# Fitting a nanobody to a TetR family regulator

This site on a TetR family transcriptional regulator from Peptoniphilus poses a mixed chemical problem. Helices bearing hydrophobic side chains lie beside a polar, acidic loop, and a binder has to cover the former without stranding the charges of the latter. All structures and binding effects here come from computer modelling, not from measurement.

Target sequence: MKDEITESIIECGKNEFLENGFEKASLQEICKKSNITTGAFYRRFKSKTDLFETIVSPSVLSVKNLVSSPNDDVPTFIRKVLNGNQDEDTLLNFFEHRDNIILLLNAAEGTKYAEFFHNVAKSMSDVAYKYLSSMEEAHEISEEELHIFMSSYLQAIFEAVVHAQNKDEYRTYVENLNKFYNWEKILTD

Starting nanobody: QVQLVESGGGLVQPGGSLRLSCAASGFTISEYAMSWVRQAPGEGFEWVSSILADGSTRDGDSAKGRFTTSRDDAKNTLYLQMSNLQPEDTGVYYCATLSWDDPGTITLSWGQGTQVTVSS

In silico complex, binder last:
């Protein structure tokens, strides 16, 4: 467990990033609200960037586990991506990381995560298209269409995270989004 | 850097056997799912079989009863034992794995493949 000062810096930093975004967030304001000196901050974090990355890293891991588990072989990955049939517990985990998902969506400009959700969506569609375009039965969907649909689906899940007031409402949104995004029908005749 | 090198392909007669190898470097294969896929001339990829991190295997329809996937963790090497080969098994065989690179890129890694030709 991290010490109480570190936890306070993380909480105050998260709130500052949520309010102002990474680039405009004030390290001095974070220290003031944490009731510490900048020296005490630098003993725990190398920079504002280090703090931001520390805050969002559990949510980055949650996204990784959703889309590319170590036990997902190629056909399992493709089925997960294309059928919209994600493990319910894994999708619900995004809601537990709600504030950090908002940081990644809206506050990450100026960090290595500025393009995070675009990179995930693009690479998922690239892998899926490479596999699908090489299958014995050719499919009508174009590479660009697959990318658009996958990006839209991922964005819709994250909008559900942002707008749901509780976990049960989020579950309902995800269930309905999965009905709307009928990947099996889109990819078969 | 992840590298996968397939070997063991060749020309065999129908009914014959081959064992393919996939030497992996840059990662530990027992920590990830590993797959065999193949590509017939002028056709798309077909999934053949997989071995999961826990050691369990999954076979595609074309592989059931004829092909066995295994690995040697000490050599960091994946194997595909093929038996009762038929002309429709002809193709380039690849081993493949998925990886995640920060800040959020998923990559399907595979090698250059090894040619299997089943012909009288």
């Amino acid at each position: 467990m991290k010490d109480e000062i570190t936890e306070s810096i993380i909480e105050c930093g998260k709130n500052e990033f949520l309010e102002n975004g990474f680039e405009k967030a004030s390290l001095q304001e974070i220290c003031k609200k944490s009731n510490i000196t900048t020296g005490a901050f630098y003993r725990r974090f190398k920079s504002k960037t280090d703090l931001f990355e520390t805050i969002v890293s559990p949510s980055v891991l949650s996204v990784k586990n959703l889309v590319s588990s170590p036990n997902d072989d190629v056909p399992t990955f493709i089925r997960k991506v294309l059928n919209g049939n994600q493990d319910e517990d894994t999708l619900l985990n995004f809601f537990e990381h709600r504030d950090n998902i908002i940081l990644l969506l809206n506050a990450a400009e100026g960090t290595k995560y500025a393009e995070f959700f675009h990179n995930v969506a693009k690479s998922m569609s690239d892998v899926a298209y490479k596999y699908l375009s090489s299958m014995e039965e050719a499919h009508e969907i174009s590479e660009e269409e697959l990318h658009i649909f996958m990006s839209s689906y991922l964005q819709a899940i994250f909008e559900a995270v942002v707008h749901a007031q509780n976990k049960d409402e989020y579950r309902t949104y995800v269930e309905n989004l999965n009905k709307f995004y009928n990947w099996e029908k889109i990819l078969t005749d | 850097q992840v590298q996968l090198v397939e070997s063991g392909g060749g020309l065999v007669q129908p009914g014959g056997s081959l064992r393919l190898s996939c030497a992996a470097s840059g990662f530990t294969i027992s920590e990830y799912a590993m797959s065999w896929v193949r590509q017939a001339p002028g056709e798309g990829f077909e999934w053949v079989s997989s071995i999961l991190a826990d050691g369990s295997t999954r076979d595609g329809d074309s592989a059931k009863g004829r092909f066995t996937t295994s690995r040697d963790d000490a050599k960091n090497t994946l194997y595909l034992q093929m038996s009762n080969l038929q002309p429709e098994d002809t193709g380039v065989y690849y081993c493949a794995t998925l990886s995640w690179d920060d800040p959020g890129t998923i990559t399907l890694s595979w090698g250059q493949g090894t040619q299997v030709t089943v012909s009288s």

Numbering is sequential along each chain and follows no antibody scheme. Target residues are marked as such, and all others belong to the binder. Each round is compared with the reference, the best design so far.

## The helical face and its neighbouring loop

Round 1. Would S56A with I106L be expected to raise or lower binding?

Result: Raise it, most likely. In CDR3, position 106 trades packing against target V67 and M124 for target S68 and V127, while still touching target F77 and hydrogen bonding through its backbone to target S123. Position 56 has no lasting contact before or after. The reshaped hydrophobic contact may help, but the two effects cannot be separated. Both substitutions enter the reference.

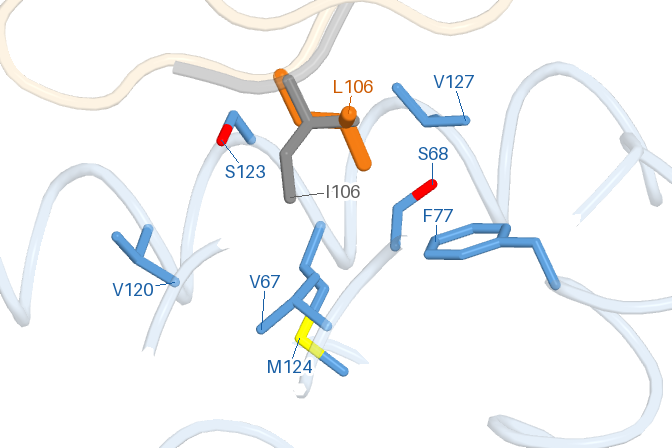
I106L among target V67, S68, F77, M124 and V127, with the old side chain gray, the new one orange and target residues blue. Throughout, dashed lines are the polar contacts of just the one model drawn; the text counts only contacts that most of the models share.

Round 2. Should Y32H with D54S be considered a gain-of-binding variant?

Result: No, predicted binding is about the same. Tyrosine and histidine at 32 both merely graze target P70. S54 loses a backbone hydrogen bond to target N71, while W100 gains a bond to the backbone of target K64. These edge positions appear tolerant, and the reference stands.

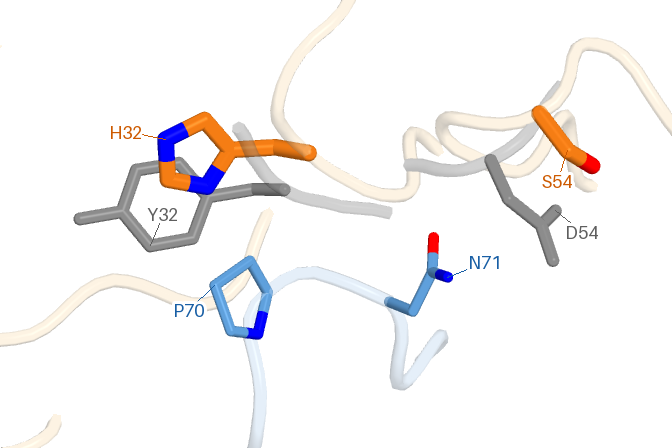
D54S and Y32H beside target P70 and N71.

Round 3. Which way does predicted affinity move with A33W, L98Y, G104S and L106Q?

Result: Sharply downward, and no reliable binding pose emerges. In the reference, A33 lies backbone to backbone with target P70, while L98 and L106 both cover target F77 and V127. Crowding at 33 or added polarity on that hydrophobic patch could be responsible. None of the four is kept.

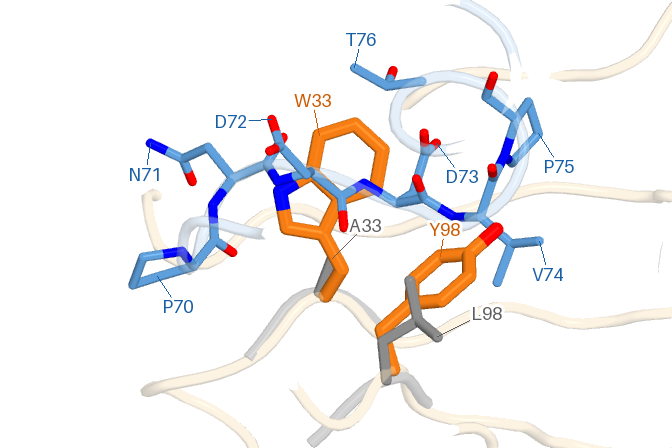
L98Y and A33W, laid onto the reference pose, by the target stretch from P70 to T76.

## CDR2 and the acidic loop

Round 4. How is the effect of S50D with L108Q best characterised?

Result: Very unfavourable: modelled binding suffers badly, and the pair is dropped. S50 hydrogen bonds to target D73, and aspartate replaces that bond with two negative charges close together. Q108 still touches target V127 and adds target V74, but sets a polar amide against both valines. Either mismatch could contribute.

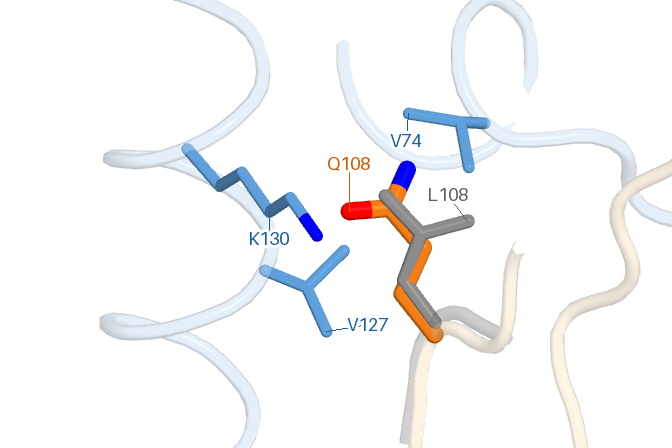
L108Q near target V74, V127 and K130.

Round 5. Would L52F, D54P, D101S and L108V be expected to raise or lower binding?

Result: Neither; binding likely stays about level, so the reference holds. F52 keeps leucine's contacts with target N71 and D73, and V108 keeps target V127 while adding target Y131. Positions 54 and 101 lose backbone hydrogen bonds, but G104 gains one to target V120. Gains and losses may cancel.

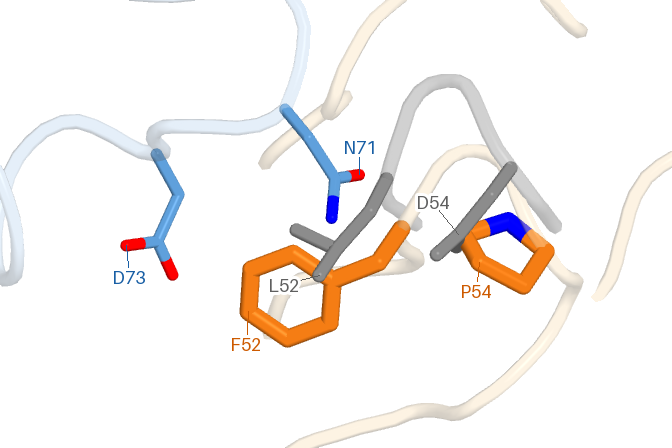
L52F and D54P beside target N71 and D73.

Round 6. Does S50E with L52I count as a gain-of-binding variant?

Result: No, it is predicted to lose binding and is set aside. Glutamate again exchanges the hydrogen bond to target D73 for a nearby like charge, and I52 retains target N71 but lets go of target D73. Repulsion is a plausible cause for both acids tried at 50, though neither is tested alone.

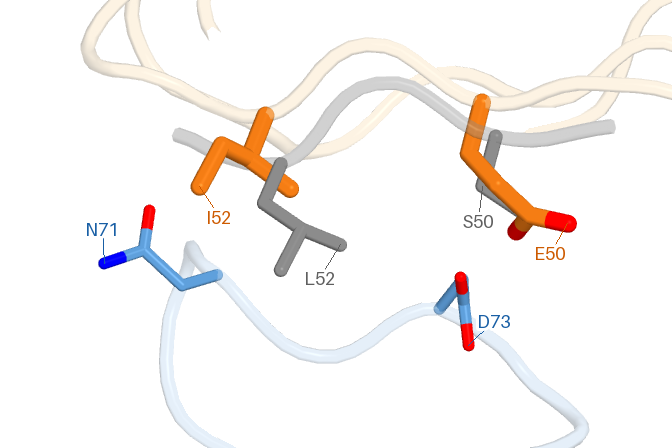
L52I and S50E beside target N71 and D73.

Round 7. In which direction does affinity move with D54N and R58P?

Result: Upward, in the prediction. N54 keeps its backbone hydrogen bond to target N71 and now also rests against that residue, while W100 gains a bond to the backbone of target K64. Yet P58 gives up a salt bridge to target D73 and a hydrogen bond to target T76, so the contacts explain the gain only partly. Both substitutions carry forward.

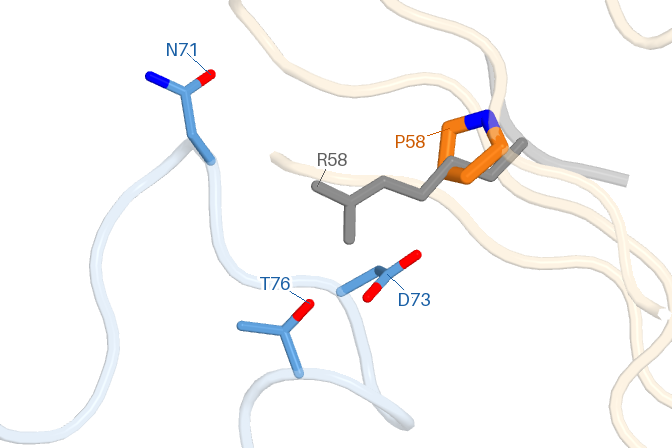
R58P near target N71, D73 and T76.

## Across the three binding loops

Round 8. What effect do L52F, D102M, P103A and T105F have on binding?

Result: A strongly unfavourable one is predicted, and the reference stays. M102 loses the salt bridge to target K112, and A103 loses proline's contacts with target K64, K112 and Y113. F105 adds packing against target N119. Since L52F appears in the neutral round 5, the detached CDR3 tip is a likelier cause.

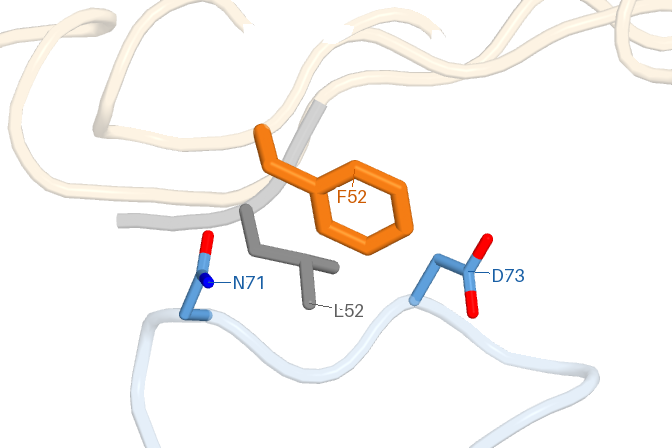
L52F against target N71 and D73.

Round 9. Would Y32N, P58R, D101Y and L106I be expected to raise or lower binding?

Result: Raise it, most likely. R58 recovers its bonds to target D73 and T76, despite the nearby positive charge of target R79. I106 returns to target V67 and M124, and G104 regains its backbone bond to target V120. N32 only brushes the target, and Y101 has no persistent contact. Both reversions undo parts of earlier gains, a reminder that a successful group does not vouch for each member. All four join the reference.

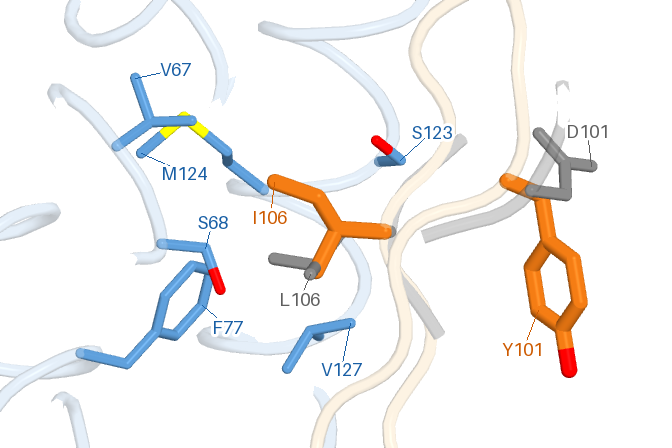
L106I and D101Y, with target V67, S68, F77, S123, M124 and V127.

Round 10. Should N32W with S50H be considered a gain-of-binding variant?

Result: No, computed binding falls, and neither is kept. W32 reaches target S68. H50 touches target D73 and P75 but lacks serine's hydrogen bond, and A33 and A53 lose their backbone bonds to the target loop. Histidine is no acid, which suggests that size or hydrogen bonding also matters at 50.

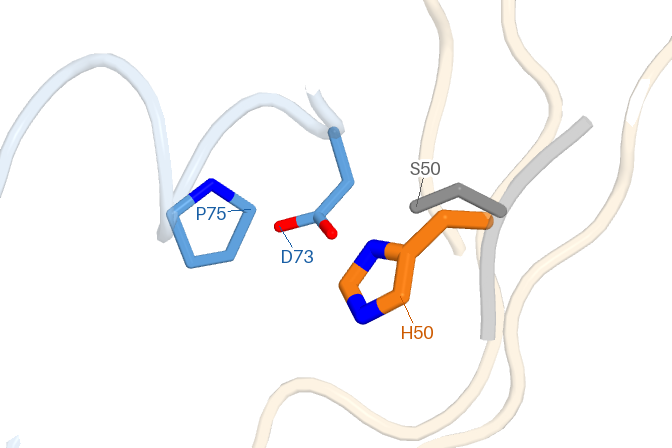
S50H beside target D73 and P75.

Round 11. Which way does predicted affinity move with A33W and W100R?

Result: Steeply downward, with no dependable pose, so the reference remains. W100 normally lies against target K64, F116 and V120, a largely nonpolar surface that probably suits arginine poorly. A33W features in a second large loss, consistent with little room by target P70, although it is never isolated.

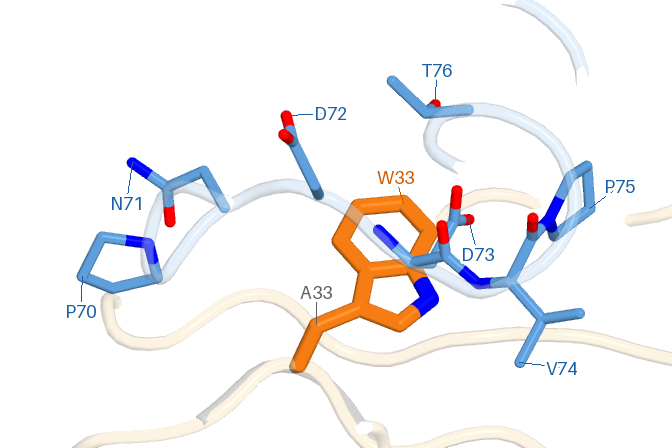
A33W, laid onto the reference pose, along target P70 to T76.

Round 12. How is the effect of A53V, R58Y, D102S and L108N best characterised?

Result: Very unfavourable: expected binding drops far, and the variant is discarded. It cannot be placed with confidence, so only the old contacts offer clues. The substitutions remove the charges that pair with target D73 and K112, enlarge a residue next to target P70, and make the partner of target V127 polar. Any of these could matter.

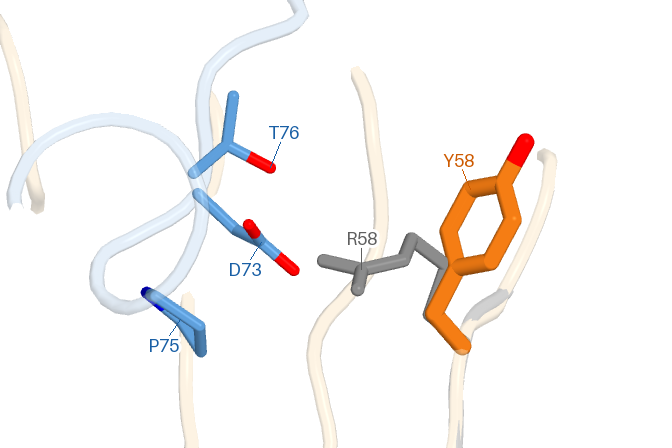
R58Y, laid onto the reference pose, near target D73, P75 and T76.

## CDR3 along the helices

Round 13. Would G104R with I106V be expected to raise or lower binding?

Result: Lower it greatly, most likely, and no convincing pose is found. G104 sits close enough to target V120 for a bond between backbones, probably leaving no space for arginine. Valine also shortens the side chain that reaches target V67, F77 and M124. The reference is unchanged.

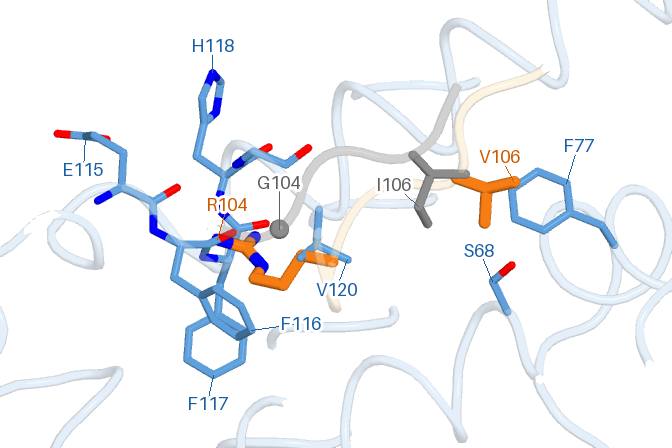
I106V and G104R, laid onto the reference pose, with target S68, F77 and E115 to V120.

Round 14. Do S50Q, L98F, P103N and G104A make a gain-of-binding variant?

Result: No, a large loss is predicted, with no trustworthy pose, and the set is rejected. The original four residues engage target D73, F77, Y113 and V120, respectively. Every replacement is larger, so crowding is possible, but no single one can be blamed.

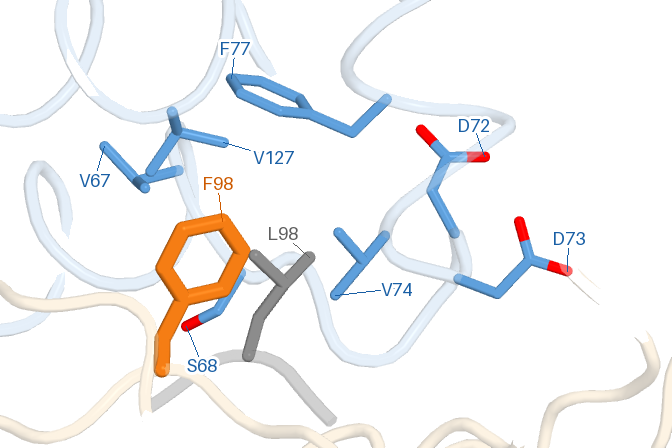
L98F among target V67, V74, F77 and V127.

Round 15. In which direction does affinity move with N54S and P103I?

Result: Far downward in the model, so neither is adopted. I103 leaves target K112 and Y113 and makes a backbone bond to target N119, while D102 loses its bond to target Y113. S54 keeps its backbone bond to target N71 but loses the packing. With serine tolerated at 54 in round 2, suspicion falls on removing the proline, whose rigid ring may shape the loop tip.

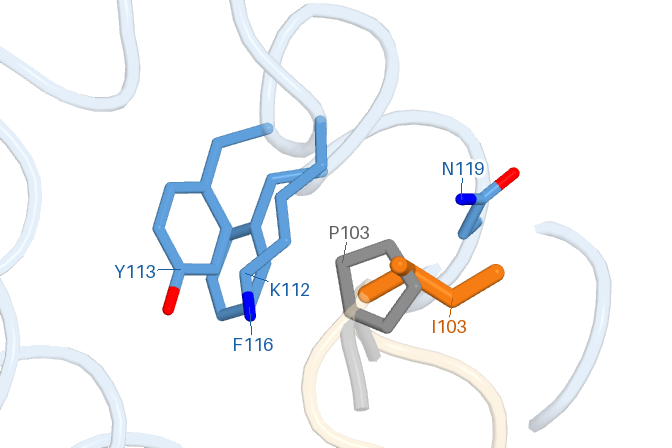
P103I near target K112, Y113, F116 and N119.

Round 16. What effect do L98V, D102F, T105D and I106A have on binding?

Result: Predicted binding suffers heavily, and the reference is retained. F102 forfeits the bonds to target K112 and Y113, and A106 no longer reaches target M124. V98 still meets target F77, and D105 gains a hydrogen bond to target S123. That bond apparently cannot repay the lost charge pair and hydrophobic bulk.

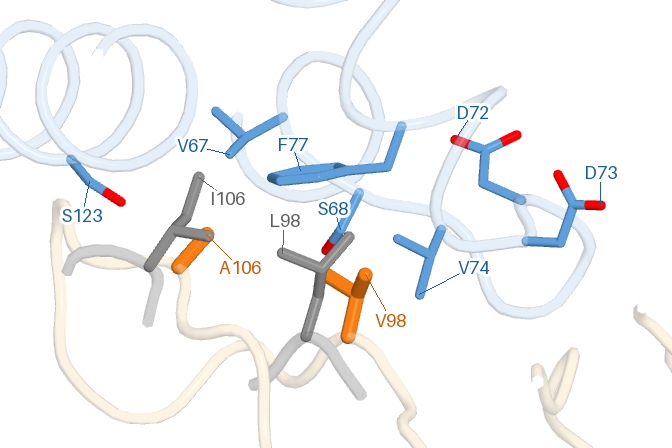
I106A and L98V near target V67, V74, F77 and S123.

## The whole interface

The best design comes from round 9 and is predicted to bind far better than the start, with a confidently modelled interface. Its net substitutions are Y32N, D54N, S56A and D101Y. Of these residues only N54 makes steady target contact, so direct contacts leave much of the gain unexplained.

Final sequence: QVQLVESGGGLVQPGGSLRLSCAASGFTISENAMSWVRQAPGEGFEWVSSILANGATRDGDSAKGRFTTSRDDAKNTLYLQMSNLQPEDTGVYYCATLSWYDPGTITLSWGQGTQVTVSS

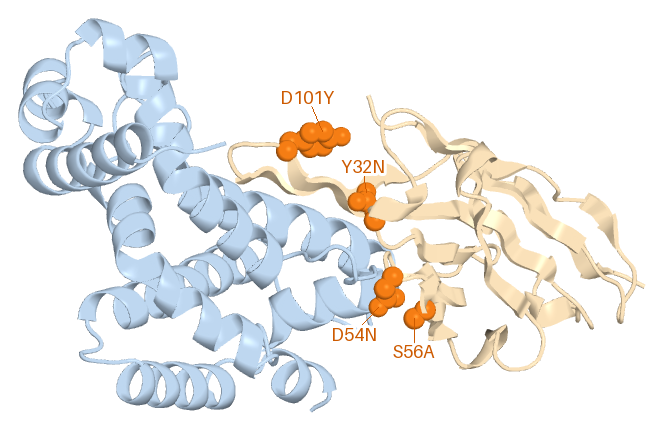
The final complex, with the target pale blue, the binder pale orange and side chains that differ from the start as orange spheres.

## What this target wants

Along the helices, the predictions favour hydrophobic side chains: L98 and isoleucine or leucine at 106 over target F77, W100 against target F116 and V120, and leucine or valine at 108 by target V127. They also favour a CDR3 tip with D102 paired to target K112, P103 against target Y113, and glycine at 104.

At the acidic loop, they favour a small A33 beside target P70, S50 hydrogen bonded to target D73, and N54 against target N71. Positions 32, 56 and 101 appear to have room for variation.

Because substitutions always come in groups here, the cautions are inferences. The predictions argue against acidic or larger residues at 50, bulk at 33 or 104, polar groups on the hydrophobic patch, and replacing D102 or P103.